Target, a cellulose synthase sequence from Zavarzinia: MILPGRAAAPAAEGPEARYRDALFTEGALDPFFAALADEVLVLAGTEDAVAFMRQVGRRLASVMPLGPCDTLEALETAANQALRGRRWGWVRLAEVEAGIRISHGALPVVVTIRTQSALAALLEGLYSTWMHRAGGADHLQARHIAPGEAGTIDLLYGR

Starting design, a 64-residue minibinder: SEEVEKLKEAIFENLDDMSNSELFKVLKALFDLFFDALEEGNKEEAYEYAELFREFLMEKMEKR

This is the structural model for those sequences.
Amino acid sequence: MILPGRAAAPAAEGPEARYRDALFTEGALDPFFAALADEVLVLAGTEDAVAFMRQVGRRLASVMPLGPCDTLEALETAANQALRGRRWGWVRLAEVEAGIRISHGALPVVVTIRTQSALAALLEGLYSTWMHRAGGADHLQARHIAPGEAGTIDLLYGR
Amino acid sequence: SEEVEKLKEAIFENLDDMSNSELFKVLKALFDLFFDALEEGNKEEAYEYAELFREFLMEKMEKR
Repeated sequence: MILPGRAAAPAAEGPEARYRDALFTEGALDPFFAALADEVLVLAGTEDAVAFMRQVGRRLASVMPLGPCDTLEALETAANQALRGRRWGWVRLAEVEAGIRISHGALPVVVTIRTQSALAALLEGLYSTWMHRAGGADHLQARHIAPGEAGTIDLLYGR
Repeated sequence: SEEVEKLKEAIFENLDDMSNSELFKVLKALFDLFFDALEEGNKEEAYEYAELFREFLMEKMEKR
């Protein structure tokens, strides 16, 4: 909440306040998510790590809400705007026989064999929440299907 | 803030004695506090929790 001193507080408090504001708008949390995936796997084992990372993705969707989307094309455009504003890469959405194929590229962290399932789970939570908010049924989920070509993580949303 | 300082002190004074299960609970709590602050628009508090979260992770990674 910004109170009566609002205009003066961010700019008037100088470079530290500017730096803190840029931290949340320029993707400075990227090292957190790389370290988060590794540490959760160490502390909790795979099953609990995947479940937690999926919840992380759901929370990320809450702080990156999309505007109204009536078409798949509008959803892709809005998602890419949100991702680019936070430097989280790009996404491509394609209708396929089984549902919607989601290809997410250029994650700001190195995806390794060790962390791939946890980072894919994060994307599962993110896209499931975005699709649900756009009108998808509660029982449908985005699920990791394979590493995509050229370093993407690919998910299938549907049955 | 005073609440964040008390939490930081409690975590780091006990860090070496915590089991993996306890560390996982701390990690989840810090994550929730960070996102709760973000969702409320409290950027200052969110920053404080993010910094604490970063310090917690770096400390555990270096000791491992």

The site is a helical face of the target, where hydrophobic residues such as Leu36, Leu43, Phe52 and Val63 are bordered by the charges of Glu39 and Arg59. The binder meets it with its second and third helices. Each variant is compared with the parent, the best design up to that point. All structures and binding outcomes here are computed, not measured.

## Variant 1

The swaps are F24M, L27Y, F31W and Y47L. Binder Phe24, Leu27 and Phe31 surround target Phe52, while binder Tyr47 rests on target Arg20, Leu23 and Phe24. Relative to the parent, the set is predicted to disfavor complex formation.

Binder Met24 keeps its contacts, but Tyr27 turns toward target Glu39 and Leu43, and both it and Trp31 leave target Phe52. The larger rings may fit this surface poorly.

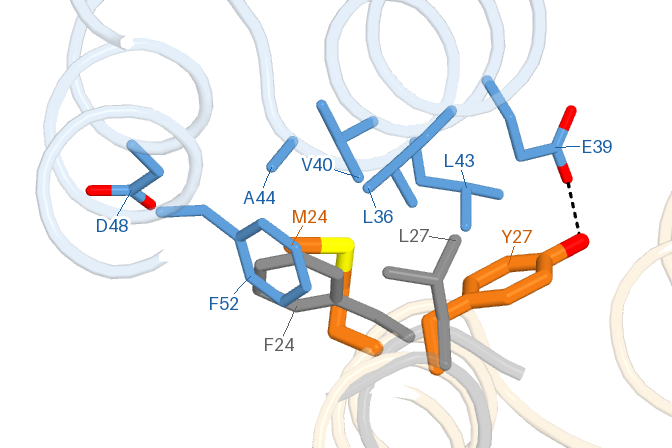
F24M and L27Y near target Val40, Leu43 and Phe52, with old side chains gray, new ones orange and target residues blue. In every panel, a dashed line is a polar contact in that particular model; the text follows the consensus of the predictions, so the two can differ.

## Variant 2

N20V, L27M, F31Y and F34W all alter helix 2. The old residues touch, respectively, target Leu43, Leu36, Val56 and Leu29, among others. Their predicted effect is to reduce binding sharply.

The model cannot place this variant with confidence, so the cause remains open.

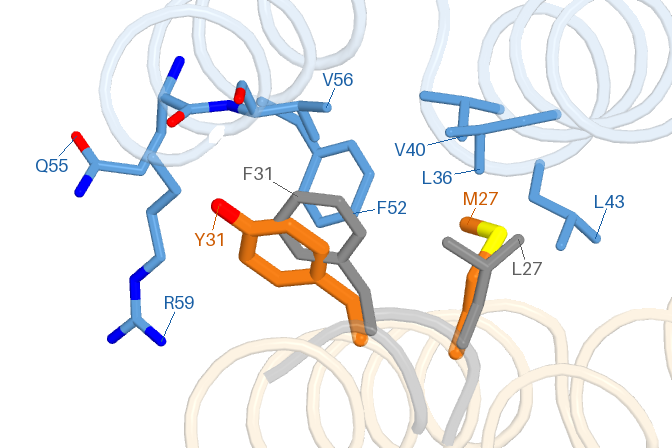
F31Y and L27M near target Leu36, Phe52 and Val56.

## Variant 3

This variant combines F24L, D36Q, K43Y and A46M. Binder Phe24 sits against target Val40 and Phe52, Asp36 pairs with target Arg59, Lys43 with target Asp21, and Ala46 touches target Phe24. Predicted binding is severely impaired.

No reliable complex emerges. Giving up an aromatic ring and charge pairing together could be costly, but no swap can be singled out.

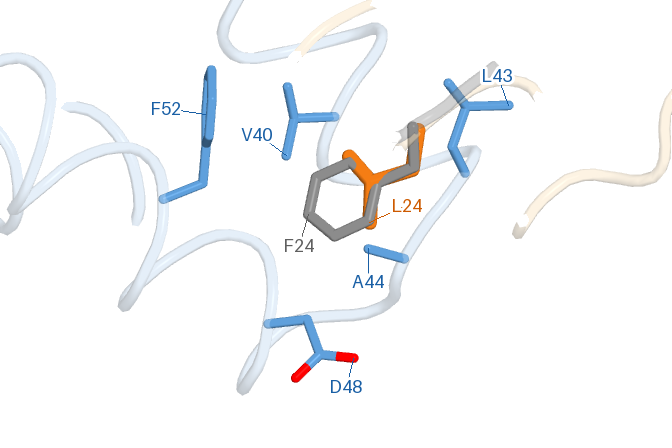
F24L near target Val40, Leu43 and Phe52.

## Variant 4

F35L acts alone on helix 2, where the binder's phenylalanine lies across target Arg59, Leu60 and Val63. Given this swap, the model expects diminished binding.

Binder Leu35 reaches only target Arg59, and binder Leu38 also loses target Val63. Hydrophobicity alone seems insufficient here: the patch probably needs the ring's breadth.

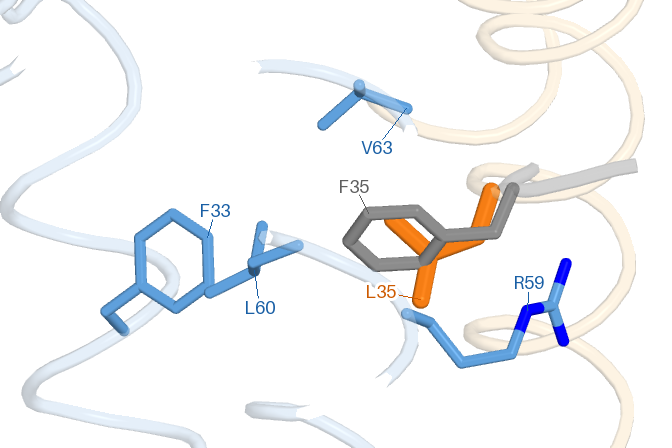
F35L near target Arg59, Leu60 and Val63.

## Variant 5

K60L replaces a binder lysine in helix 3 that only grazes target Glu39. In this variant, predicted recognition of the target is better, and it becomes the parent.

Binder Leu60 brushes target Glu39 and Leu43, while binder Phe53 loses target Phe32. Leucine may suit this partly hydrophobic edge, but such light contacts do not explain the gain.

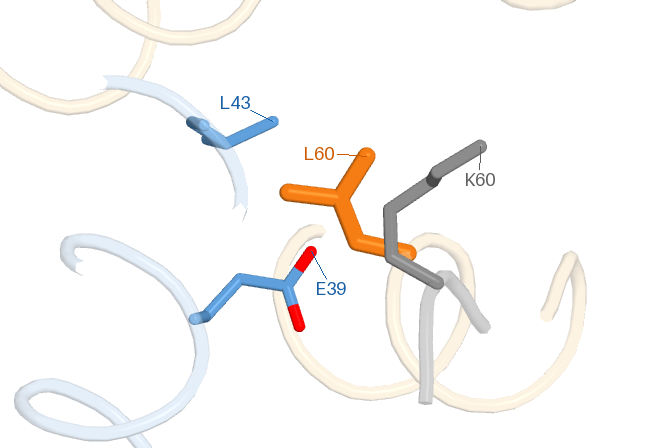
K60L beside target Glu39 and Leu43.

## Variant 6

The swaps are E5Q, N20K, F34Y and K43Y. Binder Glu5 has no lasting target contact, Asn20 touches target Leu43, Phe34 meets target Leu29, and Lys43 now skims target Phe24 and Thr25. Swapping these in is expected to make a much stronger binder, and all are carried forward.

The pose shifts. Binder Tyr34 keeps target Leu29 and hydrogen-bonds to the backbone of target Thr25 and Glu26, while binder Tyr43 settles on target Ala22. The hydroxyl of Tyr34 plausibly adds a directional anchor, though its share is not isolated. K43Y also appears in variant 3, so it is no guarantee of a gain.

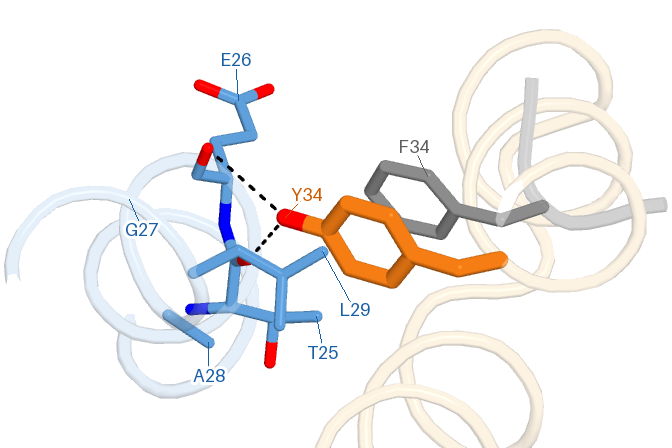
F34Y near target Thr25, Glu26 and Leu29.

## Variant 7

Here K20Y, L27W and L38I accompany the reversal L60K. Binder Lys20 touches target Leu43, Leu27 meets target Leu36, Leu38 lies on target Thr25, Glu26 and Val63, and Leu60 is peripheral. The combination is predicted to strongly disfavor the complex.

The binder's placement becomes uncertain. Undoing K60L probably contributes, and tryptophan may be too bulky at binder position 27.

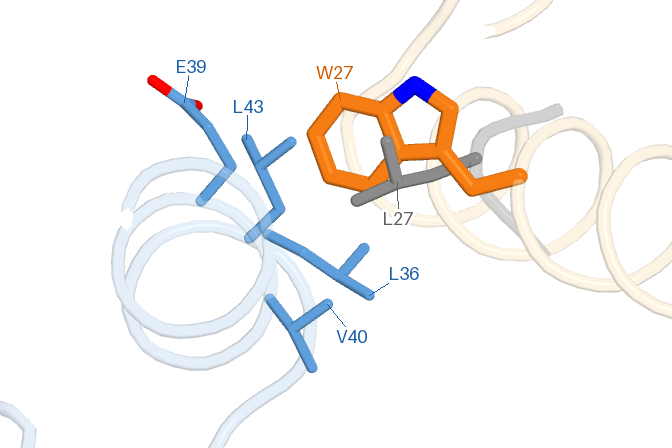
L27W near target Leu36, Val40 and Leu43.

## Variant 8

This variant carries L27Y, F31Y, E44R and A46L. Binder Leu27 contacts target Leu36, and Phe31 spans target Phe52, Val56 and Arg59; binder Glu44 and Ala46 make little or no contact. The computed effect is a large reduction in binding.

In a shifted pose, binder Tyr27 packs widely and hydrogen-bonds to the backbone of target Leu36, and binder Arg44 pairs with target Glu16. Binder Phe35, however, loses target Leu60 and Val63. The new contacts may come at the expense of a more valuable patch.

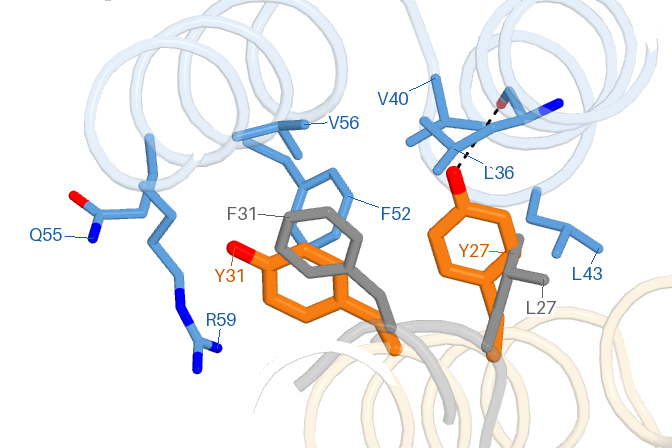
L27Y and F31Y near target Leu36, Phe52 and Val56.

## Variant 9

The swaps are K20H, F31M, E44R and R64Q. Binder Lys20 touches target Leu43, Phe31 covers target Phe52 and Val56, Glu44 is free, and the terminal Arg64 pairs with target Glu39. Predicted binding is essentially preserved, and the parent stays.

The pose moves, with binder Met31 keeping target Phe52 and Val56 and adding Leu29. Binder Gln64 hydrogen-bonds to target Glu39. Neither a ring at 31 nor a charge at 64 appears indispensable, although gains and losses could be cancelling.

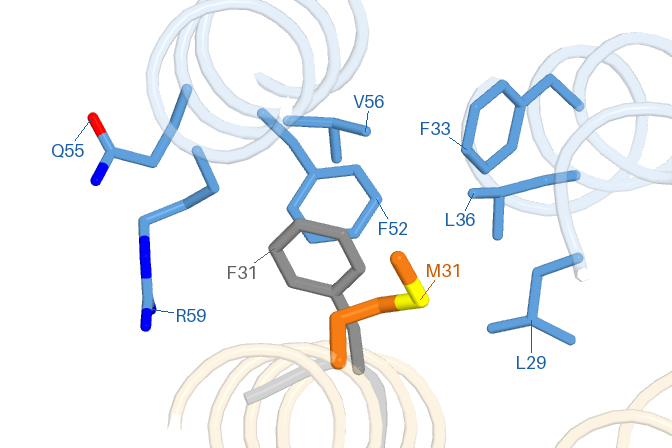
F31M near target Leu29, Phe52 and Val56.

## Variant 10

M61S shortens a binder side chain, late in helix 3, that leans on target Ala35 and Glu39. Given this swap, the model expects weaker binding.

Binder Ser61 makes a backbone hydrogen bond with target Glu39 but no longer packs there. The pose shifts, and binder Tyr34 and Phe53 lose target Leu29. Methionine's long nonpolar chain probably helps seat the helix.

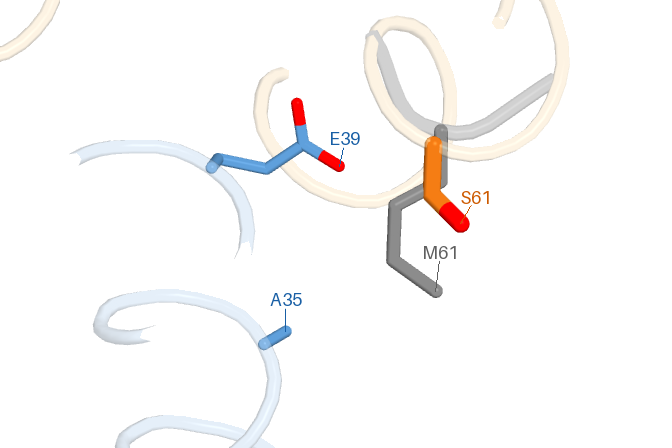
M61S beside target Ala35 and Glu39.

## Variant 11

K20I, E44M, E51L and F53W come together. Binder Lys20 touches target Leu43, Phe53 lies on target Leu29 and Leu36, and neither glutamate has a steady partner. Modelled recognition of the target is poorer.

Binder Trp53 trades those leucines for target Phe32 as the pose moves. Binder Met44 finds target Tyr19, while Leu51 finds nothing. The indole may be too large for its place.

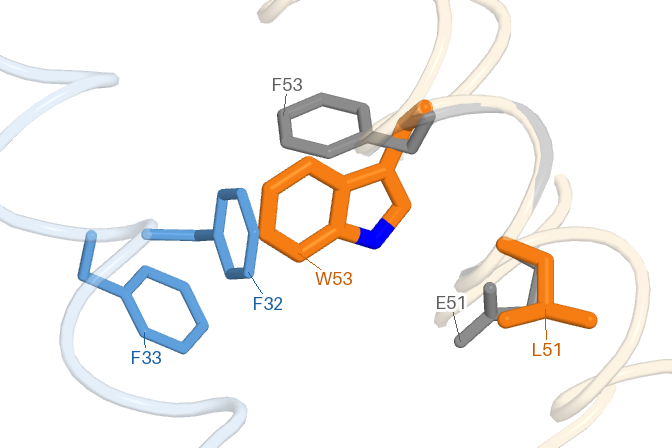
F53W and E51L with target Phe32 and Phe33, the old binder laid onto the new pose.

## Variant 12

The swaps are F35M, E39D, Y43M and R64S. Binder Phe35 covers target Arg59, Leu60 and Val63, Glu39 pairs with target Arg59, Tyr43 touches target Ala22, and Arg64 pairs with target Glu39. Together they are predicted to leave a far weaker binder.

In the altered pose, binder Asp39 retains its salt bridge, but Met35 misses target Leu60, Met43 loses contact, and Ser64 offers only a hydrogen bond. Lost aromatic packing is a likely contributor.

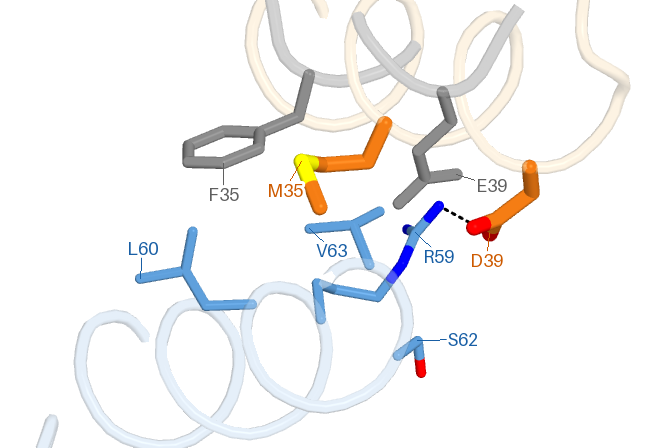
F35M and E39D near target Arg59, Leu60 and Val63.

## Variant 13

D32W, F35D, D36Q and L38R rework helix 2. Both binder aspartates pair with target Arg59, while binder Phe35 and Leu38 share target Val63. Relative to the parent, the model strongly disfavors this complex.

The binder shifts. Its Asp35 pairs with target Arg59, but Trp32 and Gln36 hold nothing, and Arg38 brings a positive charge close to that same arginine. Repulsion and lost hydrophobic cover probably outweigh the new salt bridge.

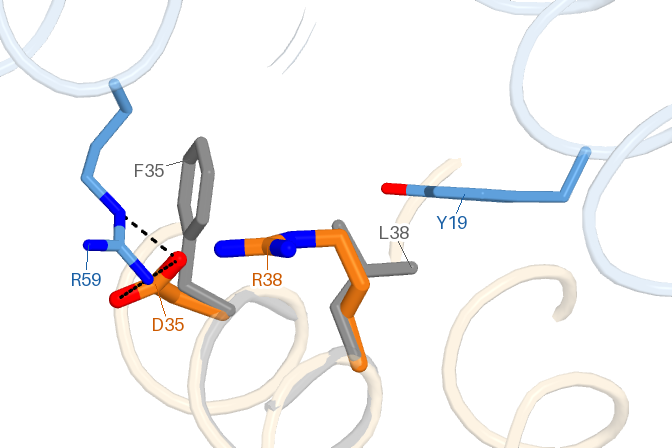
L38R and F35D with target Tyr19 and Arg59, the old binder laid onto the new pose.

## Variant 14

This variant has K28R, Y34F, L38I and R64H. Binder Lys28 lies on target Phe52, Tyr34 and Leu38 meet target Thr25 and Glu26, and Arg64 pairs with target Glu39. The expected result is greatly reduced binding.

Binder Arg28 keeps its contact and His64 hydrogen-bonds to target Glu39. Without the hydroxyl, binder Phe34 loses its backbone bonds and moves to target Leu23 in a changed pose, while binder Ile38 retains only target Val63. This supports an anchoring role for Tyr34 without proving it.

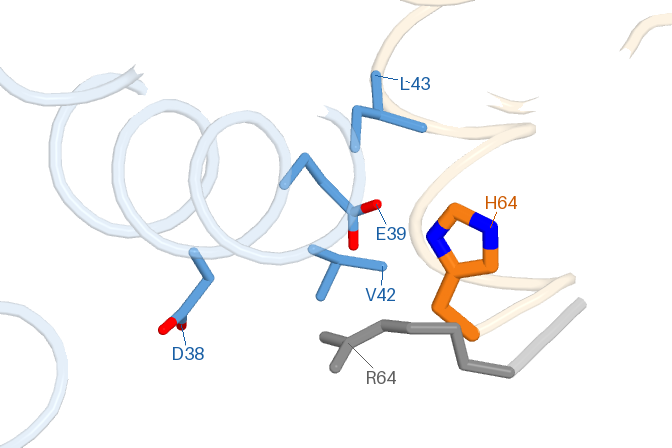
R64H near target Glu39 and Val42.

## Variant 15

The swaps are E13G, F31V, A50S and R54K. Binder Glu13 has no steady contact, Phe31 spans target Phe52, Val56 and Arg59, Ala50 grazes target Ala28 and Leu29, and Arg54 touches target Phe32. Predicted binding is improved, making this the new parent.

Binder Val31 contacts target Leu29 and Phe52, and Lys54 adds target Ala28. Binder Phe35 gains target Val56, and Phe53 regains target Phe32. A smaller residue at 31 may let its neighbors settle closer, though the swaps share the credit.

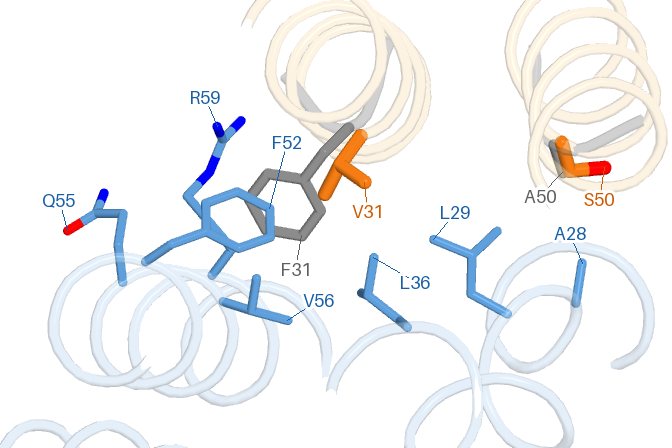
F31V and A50S near target Ala28, Leu29 and Phe52.

## Variant 16

F24W enlarges the binder ring that sits among target Val40, Leu43, Ala44, Asp48 and Phe52. In this variant, computed recognition is poorer.

Binder Trp24 keeps all of these but Asp48. Farther along helix 2, Val31 loses target Leu29, and Tyr34 loses its bonds to the target backbone. Extra bulk in this pocket may disturb the fit some turns away.

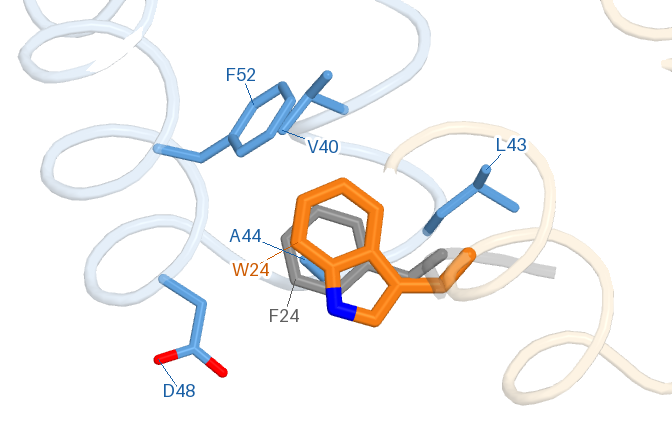
F24W among target Val40, Leu43, Ala44, Asp48 and Phe52.

## Variant 17

K20M and R64H join F35L and M61S. Binder Lys20 touches target Leu43, Phe35 covers target Val56, Arg59, Leu60 and Val63, and Met61 and Arg64 both engage target Glu39. These swaps are expected to yield a much weaker binder.

The pose shifts, and binder Met20 gains target Val42. Binder Leu35 again reaches only target Arg59, while Ser61 and His64 largely release target Glu39. F35L and M61S each lower predicted binding alone, and their costs probably add.

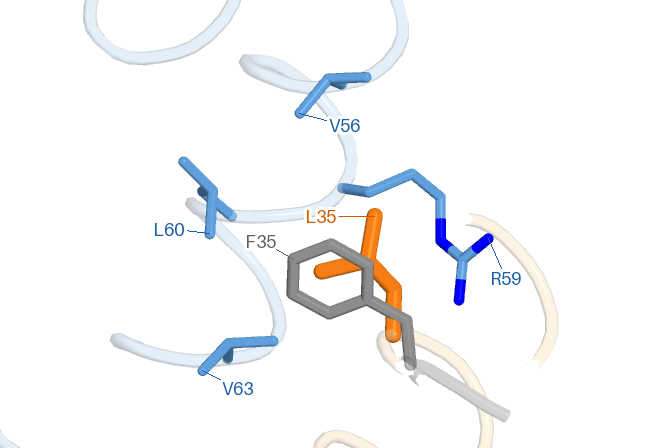
F35L near target Val56, Arg59, Leu60 and Val63.

## Variant 18

The swaps are F35Q, K54E, L57M and R64L. Binder Phe35 covers the patch around target Leu60, Lys54 and Leu57 share target Phe32, and Arg64 pairs with target Glu39. The set is predicted to strongly disfavor complex formation.

No dependable pose is found. Replacing binder Phe35 with a polar amide is a plausible cause, but the other swaps may contribute.

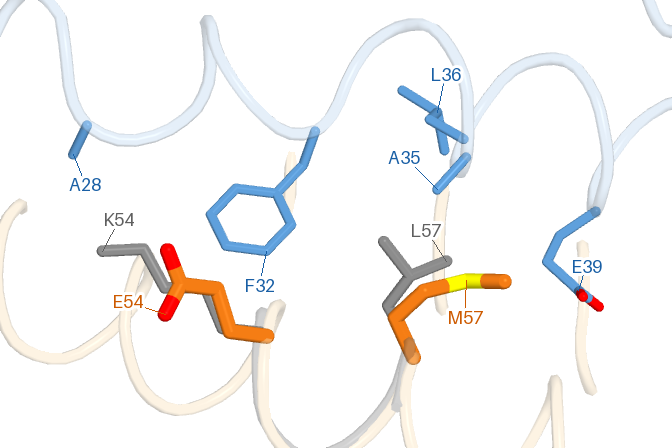
L57M and K54E near target Ala28, Phe32 and Ala35, the variant laid onto the parent's pose.

## The final design

Variant 15 is the best overall, with a confidently modelled interface and far better predicted binding than the start. It carries K60L, then E5Q, N20K, F34Y and K43Y, then E13G, F31V, A50S and R54K.

Final sequence: SEEVQKLKEAIFGNLDDMSKSELFKVLKALVDLYFDALEEGNYEEAYEYSELFKEFLMELMEKR

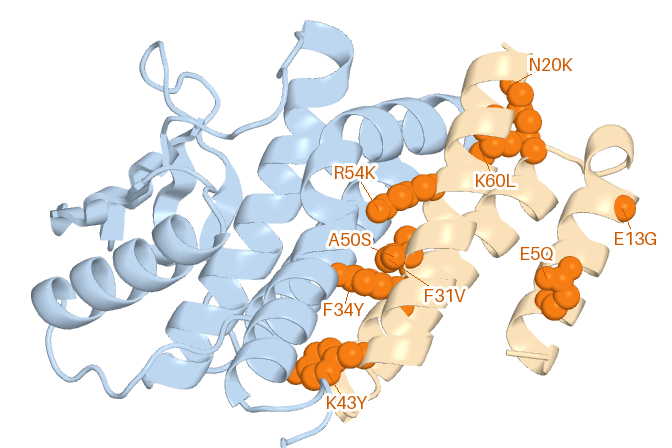
The final complex, with the target pale blue, the binder pale orange and side chains that differ from the start as orange spheres.

## What the target wants

The predictions favor a closely fitted hydrophobic face on helices 2 and 3. Single swaps give the clearest evidence: binder position 35 prefers phenylalanine to leucine over target Leu60 and Val63, and position 24 prefers phenylalanine to tryptophan beside target Phe52. Near target Glu39, binder position 61 prefers methionine to serine, and position 60 leucine to lysine.

Combined swaps suggest, less firmly, a tyrosine at binder position 34 to bond with the backbone of target Thr25 and Glu26, leucine at 27 and 38, a modest nonpolar residue at 31, and phenylalanine at 53. The best design also keeps binder Asp32, Asp36 and Glu39 around target Arg59, and binder Arg64 opposite target Glu39.

The modelled outcomes argue against bulky rings at binder position 27, larger rings at 24, 31 or 53, positive charge beside target Arg59, and any new contact bought by displacing binder Phe35 or Tyr34.